# Designing an antibody Fv against a saposin B-type protein

One arginine on a target helix meets both chains of this antibody, forming a salt bridge with the heavy variable domain (VH) and hydrogen bonds with the light one (VL). It belongs to a saposin B-type domain-containing protein from Mesorhabditis belari. All structures and binding effects described here are computed, and none has been checked by experiment.

Target sequence: MKLLVAAVATLAVVFAQTYRPVDPCQLCDYIINQALHHINRGFTEDQLQKELVSDCQSLQRAYGPDVVQNCIDGVNANIDTIYNDLKAGKHPQAVCYDLGQCSNPNDPTGTYPTHHPKFLRK

Starting design: VH: EVQLVESGGGVVQPGGSLRLSCVASGFSSSNLDMNWVRQAPGKGLEWVAFVLSFLDEKYYAESVRGRFTISRDDSKNTVFLQMDSLRPEDTAIYYCAKEKYYYDGGTGGYVLGHWGQGTLVTVSS VL: QSALTQPASVSGSPGQSITISCTGTSSDIGGATIDSWYRQHPGEAPKAIIFDVSKRPSGISNRFSGSKFGNTASLTISGLQAEDEADYYCAALTSSQERLFGGGTKVTVL

Predicted structure:
Amino acid sequence: MKLLVAAVATLAVVFAQTYRPVDPCQLCDYIINQALHHINRGFTEDQLQKELVSDCQSLQRAYGPDVVQNCIDGVNANIDTIYNDLKAGKHPQAVCYDLGQCSNPNDPTGTYPTHHPKFLRK
Amino acid sequence: EVQLVESGGGVVQPGGSLRLSCVASGFSSSNLDMNWVRQAPGKGLEWVAFVLSFLDEKYYAESVRGRFTISRDDSKNTVFLQMDSLRPEDTAIYYCAKEKYYYDGGTGGYVLGHWGQGTLVTVSS
Amino acid sequence: QSALTQPASVSGSPGQSITISCTGTSSDIGGATIDSWYRQHPGEAPKAIIFDVSKRPSGISNRFSGSKFGNTASLTISGLQAEDEADYYCAALTSSQERLFGGGTKVTVL
Repeated sequence: MKLLVAAVATLAVVFAQTYRPVDPCQLCDYIINQALHHINRGFTEDQLQKELVSDCQSLQRAYGPDVVQNCIDGVNANIDTIYNDLKAGKHPQAVCYDLGQCSNPNDPTGTYPTHHPKFLRK
Repeated sequence: EVQLVESGGGVVQPGGSLRLSCVASGFSSSNLDMNWVRQAPGKGLEWVAFVLSFLDEKYYAESVRGRFTISRDDSKNTVFLQMDSLRPEDTAIYYCAKEKYYYDGGTGGYVLGHWGQGTLVTVSS
Repeated sequence: QSALTQPASVSGSPGQSITISCTGTSSDIGGATIDSWYRQHPGEAPKAIIFDVSKRPSGISNRFSGSKFGNTASLTISGLQAEDEADYYCAALTSSQERLFGGGTKVTVL
């Protein structure tokens, strides 16, 4: 009786996973700055999309699969805009403001309401 | 192509300090998701530390926590390992190893796909 | 003491297949999968040969294959060649963000 209870409790503890929350503005700032670096190295739009998906996936170990999937969905939905705006010289903070992820185009650390973030929603 | 070159190893007495550098050349300087992995003479691999470029998040093995500090300077494509309060058991070759997640449309995984040649740290009196 | 257990050595003759096992307990690997293998020739840095349980990085021969069953991962080297003589390490990433390596297996080609 006592051994069965202890075994169940031990198993439940082993499988518990807590992921860190993410600020949508910080995530967008990171991804758009990665995009700018890839563009400056001569990536095509298709190459950029693949690399940004990989950049999203690097976050899975700490932030979990839901954050990663929302990041990927945001990249895929906005790749044309991201590529063209950055090639035209638009600053990363302004890109993230226009994508609705940041509240101030000149302040990448600003707090942004999360109820309608296009980049992190499905 | 990514290349990783470690430097800063040497001989130091117990209680001393060393700072290792890992210079990356290749694609992006802002993505320095980097591990330090060490190997004591005649022994296996031991993970030491990791830095995630996103928000500069840092993780340490229990054996070095509080004594070692990983950091990065993206403008120089360099990751550092500051090693303080060194002990004889810290004697090892120290490698930097770049982490990347690969996804083929079905599944994905992390790989330490690029390694430097290592730098030797010897802690002895 | 490594949380991932490998045999200390495995040997085979040229042309044979050998298999290296790697086992961890569920508590030691934090629900993670043993998912990768690294080869190290003497005096050289490690090189990734398997990731995501069974995938090979570019440039790695299809003679190397990986699999898992439960908490045990396996690396199989078919058509054993002299250059396969090296140390081999399995690896996993824990839920506490620690990377674990097995103790290593020396492969000897007879």

Numbering runs sequentially along each chain. Binder residues always carry VH or VL, and unprefixed residues are the target's. The arginine is R61, and its salt-bridge partner is VH E99. Elsewhere, VH F54 in the CDR-H2 loop nestles among V22, Q26, L27, Y30, L59 and Y63. Each mutant is made from and compared with the current lead, initially the starting design.

1. What do VH F50→Y and VH L55→I do? The phenylalanine rests against R61, and the leucine against Q26. Predicted affinity is far lower, and the model finds no reliable binding position. An added hydroxyl or a shifted branch may disturb a close fit, but the two effects cannot be separated.

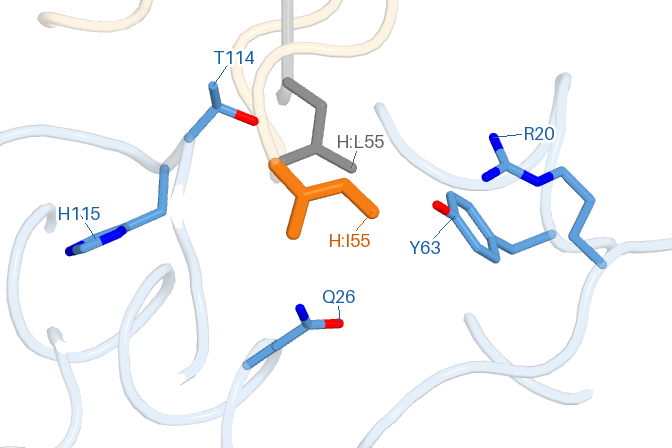
VH L55→I near R20, Q26 and Y63, with the old side chain gray, the new one orange and target residues blue. Each close-up shows one of several predicted models, with close polar atoms joined by dashes; the text follows the consensus of the predictions, so the two can differ.

2. How does the Fv respond to VH F27→W, VH E99→Q, VH Y103→T and VL Q97→E? The VH F27 backbone hydrogen-bonds to R41, VH Y103 grazes Q57, and VH E99 and VL Q97 both hold R61. This mutant underperforms badly in silico, with no dependable complex. Losing the salt bridge is one plausible cause, despite the new acid on VL.

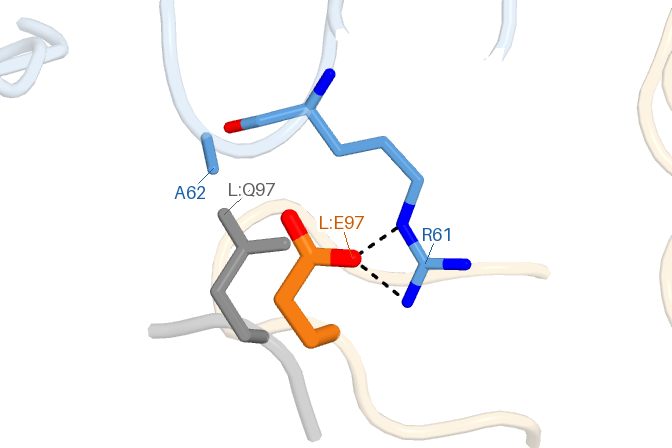
VL Q97→E beside R61 and A62.

3. What comes of pairing VH S28→T with VH G106→Y? The serine only brushes R41, and the glycine has no lasting target contact. Predicted affinity is about the same, so neither substitution is kept. VH T28 makes a backbone hydrogen bond to R41, while VH Y106 finds no steady partner. A new hydrogen bond need not bring a net gain.

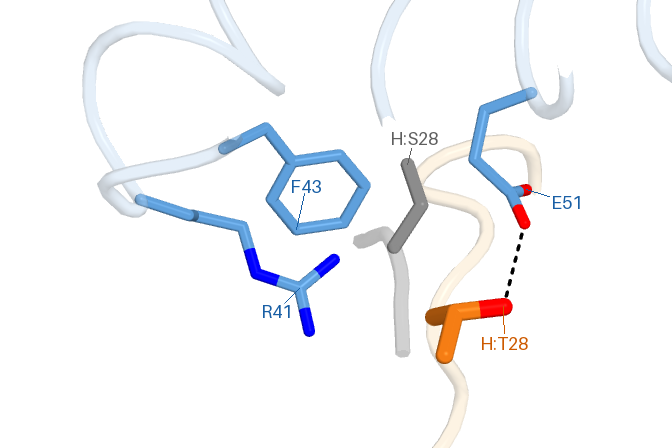
VH S28→T near R41, F43 and E51, with the old binder laid onto the new pose.

4. What about VH S30→Y with VH L55→T? The serine hydrogen-bonds to Q34 and lies against H37, while the leucine meets Q26. The mutant falls far below the current lead in silico and cannot be placed with confidence. Tyrosine may be too bulky for the serine's niche, or threonine may cover Q26 poorly.

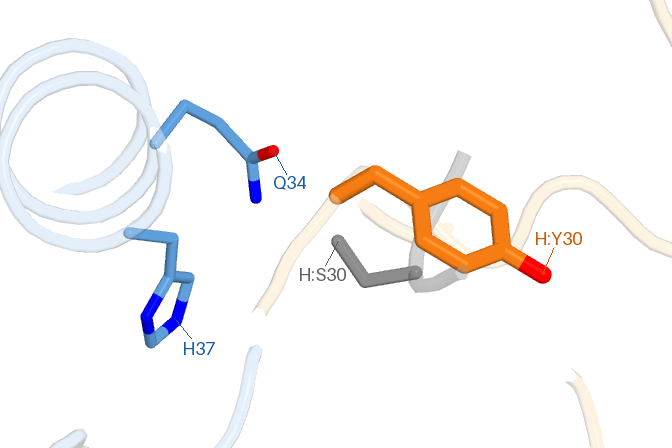
VH S30→Y beside Q34 and H37.

5. How do VH F27→H and VL S95→T fare? The phenylalanine bonds to R41 through its backbone, and the serine skims Q17. Predicted affinity is lower. VL T95 settles against Q17, but VH H27 loses steady contact, and the hydrogen bonds from VH S30 to Q34 and from VH Y110 to the S58 backbone disappear. The phenyl ring may help shape its loop, CDR-H1.

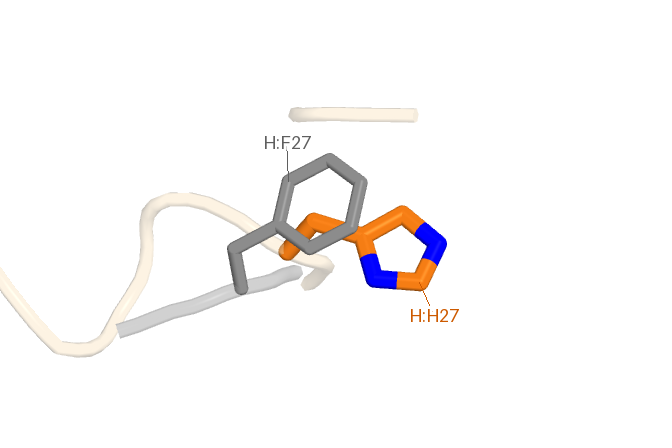
VH F27→H, with the old binder laid onto the new pose and no target residue near enough to draw.

6. What follows from VH N31→V and VH L55→H? The asparagine hydrogen-bonds to D55, and the leucine leans on Q26. The pair underperforms by a wide margin in silico, leaving no trustworthy contacts to inspect. Replacing VH L55 again coincides with a large drop, though the valine could also be responsible.

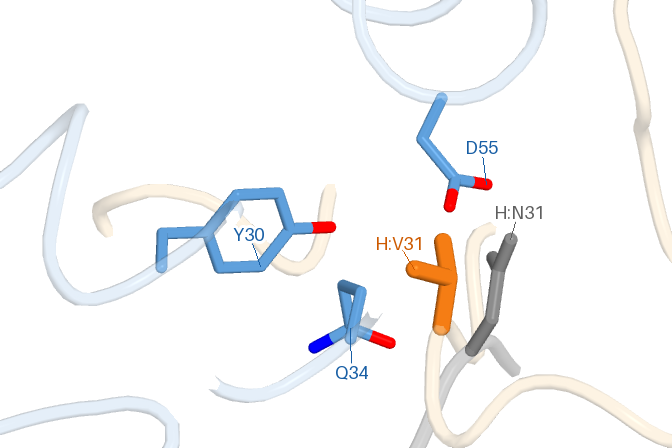
VH N31→V near Y30, Q34 and D55.

7. What happens when VH S28→T is joined by VH L52→M? The serine lightly touches R41, and the leucine just reaches S58 and Y63. This mutant outperforms the start in silico and becomes the current lead. VH T28 again bonds to R41 through its backbone, and VH M52 fits against L59, A62 and Y63. Since the threonine brought no net gain in mutant 3, the likelier contributor is methionine, whose flexible chain can reach into this hydrophobic patch.

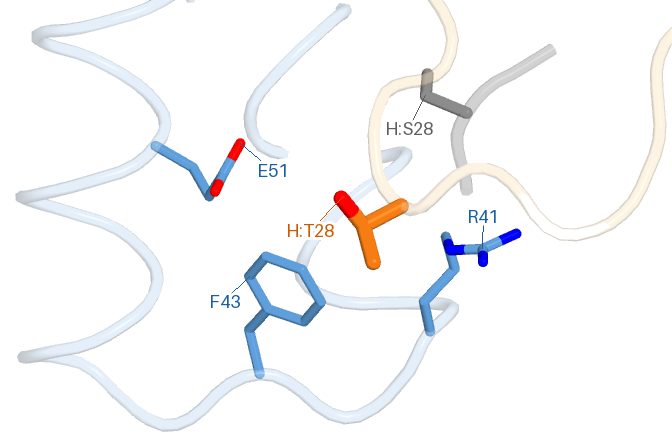
VH S28→T beside R41, F43 and E51, with the previous binder superimposed on the new pose.

8. What is the effect of VH N31→L with VH S53→T? In the current lead, the asparagine hydrogen-bonds to Y30 and the serine grazes that same residue. Predicted affinity is higher, and both substitutions carry forward. VH L31 lies against Y30 and Q34, and VH T53 also presses on Y30. Together they suggest that nonpolar cover for this ring can repay a lost hydrogen bond.

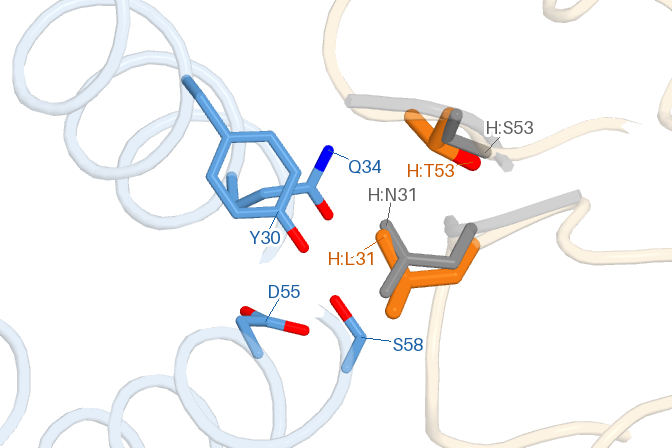
VH N31→L and VH S53→T near Y30, Q34, D55 and S58.

9. How does the site take VH L31→F, VH T53→I, VH Y59→F and VL L93→Y? The first two positions cover Y30, VH Y59 hydrogen-bonds to R20, and VL L93 flanks R61. Predicted affinity drops sharply, and no convincing complex emerges. The larger side chains may crowd the interface, and VH F59 lacks the hydroxyl for bonding to R20.

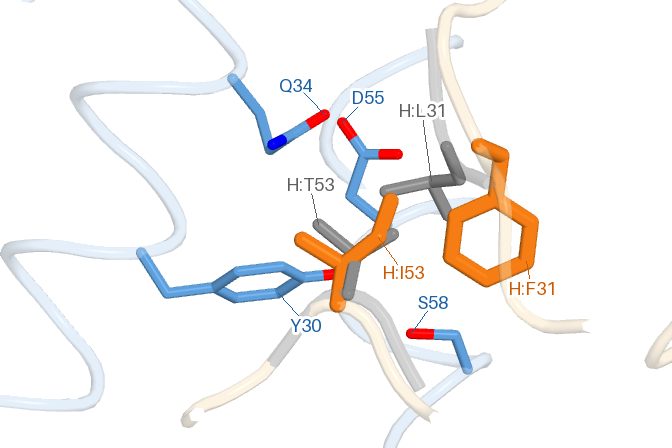
VH L31→F and VH T53→I near Y30, Q34, D55 and S58.

10. What do VH S29→G and VH G106→Y do together? The serine sits at the fringe of R41, E51 and D55, and the glycine has no regular partner. The mutant greatly underperforms in silico, and its placement is uncertain. Removing one glycine and adding another could alter loop flexibility, but there are no reliable contacts to explain the loss.

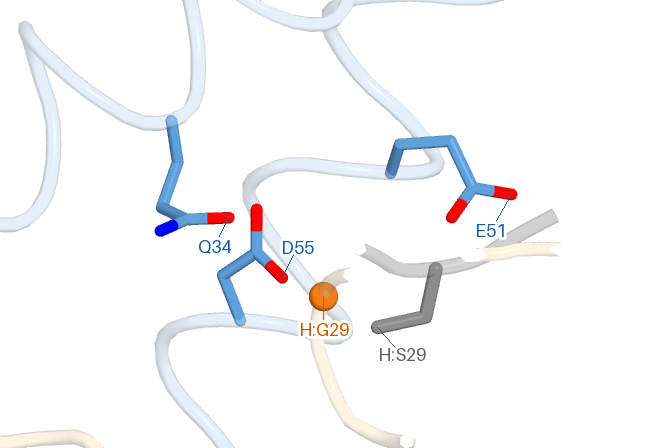
VH S29→G near Q34, E51 and D55, with the mutant laid onto the earlier design's pose.

11. What if VH S29→G and VH G106→Y come with VH G105→D and VH Y110→E? VH G105 has no steady contact, whereas VH Y110 hydrogen-bonds to the backbone of Q57, S58 and Q60 and rests on S58, Q60 and R61. Predicted affinity is higher, and all four enter the current lead. The Fv shifts: the VH G29 backbone and VH T28 bond to E51, VH Y106 meets Q69, and VH E110 lies against R61. VH L31 and VH Y101 gain packing on S58, while CDR-H2 gives up some contacts and VH D105 stays unengaged. Comparison with mutant 10 points to one or both acidic substitutions, perhaps because glutamate suits the positive R61 and allows the new orientation.

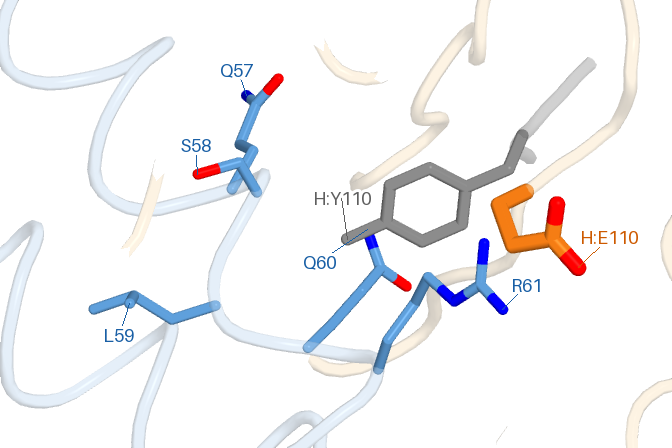
VH Y110→E alongside Q57, S58, Q60 and R61.

12. Where do VH D33→Y, VH L55→T, VH Y101→R and VL L93→P take the design? The old residues respectively brush S58, rest on Q26, cover Q57, S58, Q60 and R61, and flank R61. Predicted affinity is much lower, with no well-defined binding mode. An arginine near R61 could be repelled, and proline could distort the VL loop, but no single cause stands apart.

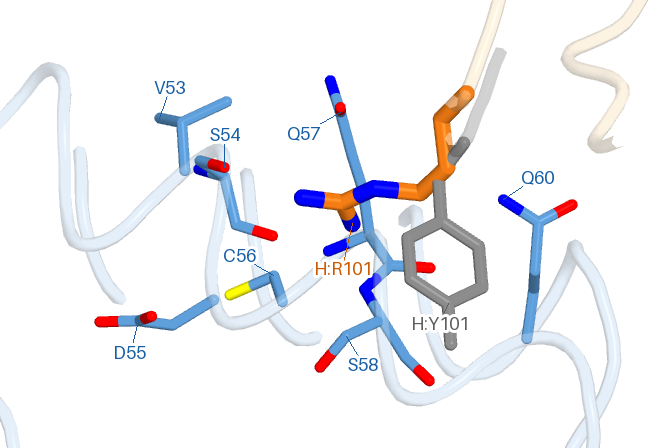
VH Y101→R near Q57, S58 and Q60, with the mutant laid onto the earlier design's pose.

13. How about VH Y101→W with VH G109→Y? The tyrosine lies along the helix from Q57 to R61, and the glycine backbone hydrogen-bonds to Q60. This pair underperforms heavily in silico. The Fv moves, VH W101 keeps the other helix contacts but loses R61, and VH Y109 has no stable partner. Hydrogen bonds from VH Y102 to Q60 and from VH Y103 to P65 also vanish, suggesting that the extra bulk unseats the CDR-H3 loop.

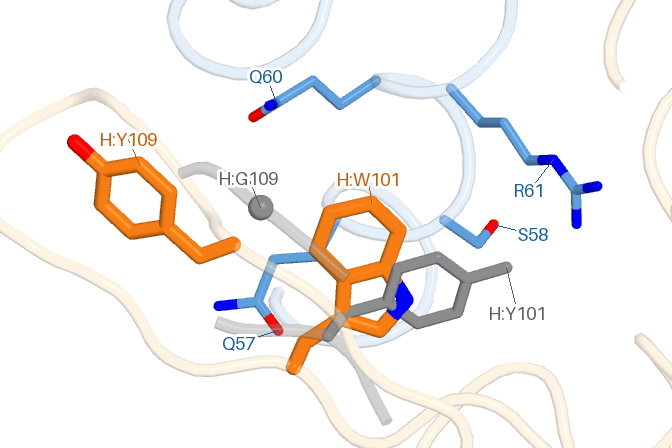
VH Y101→W and VH G109→Y near Q57, S58, Q60 and R61.

14. What changes with VH T53→M and VH T107→H? By now VH T53 only skims Y30, and VH T107 makes no consistent contact. The mutant outperforms the current lead in silico and replaces it. VH M53 lightly touches Y30 and Q34, and VH H107 remains unengaged. Elsewhere, VH F54 regains V22 and VH E57 again bonds to and rests on Y63, while VH Y101 leaves R61. The substituted residues' own contacts explain little, so the benefit may be indirect.

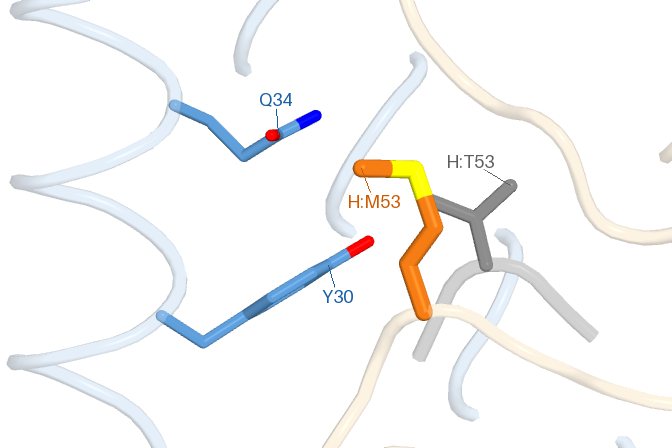
VH T53→M beside Y30 and Q34.

15. What results from VH L31→S, VH Y106→G, VH G108→F and VH G109→S? The leucine now loosely borders Y30, Q34, S54, D55 and S58, the tyrosine lies on D66 and Q69, and both glycines graze Q60. Predicted affinity falls steeply. VH F108 packs broadly against Q60, P65, V68, Q69 and I72, but VH G106 and VH S109 lack steady contacts, VH Y103 loses P65 and V68, and VH E110 loses R61. The new ring may compete for surface that VH Y103 already covers.

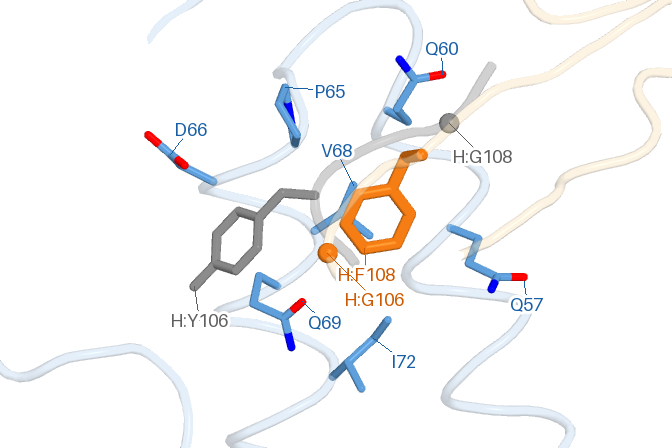
VH G108→F and VH Y106→G near Q60, P65, D66, V68, Q69 and I72.

16. How do VH G29→P and VH G109→K compare with the glycines they replace? The VH G29 backbone now hydrogen-bonds to R41, and VH G109 just reaches Q60. The mutant strongly underperforms in silico. VH P29 rests on R41, the VH K109 backbone bonds to Q60, and VH M52 gains A62. However, the bonds from VH T28 to R41 and from VH S30 to Q34 are lost, as is VH Y103's packing on P65. Both loops may need glycine's backbone freedom in this arrangement.

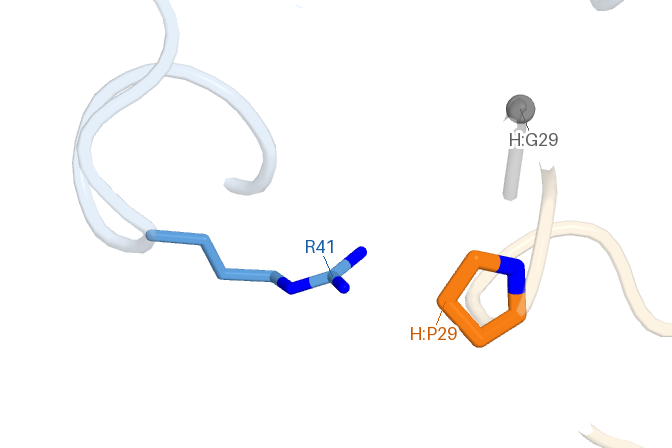
VH G29→P beside R41, with the old binder laid onto the new pose.

The best design overall is mutant 14, with a confidently modeled interface and far higher predicted affinity than the start. It carries VH S28→T, VH S29→G, VH N31→L, VH L52→M, VH S53→M, VH G105→D, VH G106→Y, VH T107→H and VH Y110→E, with VL unchanged.

Final design: VH: EVQLVESGGGVVQPGGSLRLSCVASGFTGSLLDMNWVRQAPGKGLEWVAFVMMFLDEKYYAESVRGRFTISRDDSKNTVFLQMDSLRPEDTAIYYCAKEKYYYDDYHGGEVLGHWGQGTLVTVSS VL: QSALTQPASVSGSPGQSITISCTGTSSDIGGATIDSWYRQHPGEAPKAIIFDVSKRPSGISNRFSGSKFGNTASLTISGLQAEDEADYYCAALTSSQERLFGGGTKVTVL

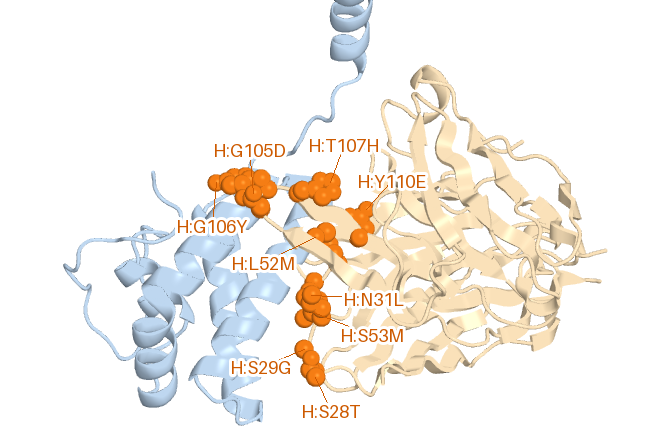
The final complex, with the target pale blue, the binder pale orange and side chains that differ from the start as orange spheres.

For this target, the predictions favor enclosing R61 with a mix of chemistries: an acid at VH E99 for the salt bridge, an amide at VL Q97 for hydrogen bonds, and packing from VH F50, VH E110 and VL L93. The hydrophobic patch around L27, Y30, L59 and Y63 takes an aromatic ring at VH F54, with VH E57 and VH Y59 providing polar partners for R20. Leucine at VH 31 and methionines at VH 52 and VH 53 are favored in the combinations tried.

In CDR-H1, the models prefer the small residues VH T28, VH G29 and VH S30, which between them hydrogen-bond to R41, E51 and Q34. In CDR-H3, they favor tyrosines at VH 101, VH 103 and VH 106 along the helical surface from Q57 to I72, with glycines kept at VH 108 and VH 109.

The predictions argue against crowding R61, adding positive charge beside it, or introducing bulk that displaces existing contacts. Every mutant that replaces VH L55, VH G109 or VL L93 has far lower predicted affinity. Those substitutions always come with others, so keeping these residues is a sensible precaution, though none is shown to be essential on its own.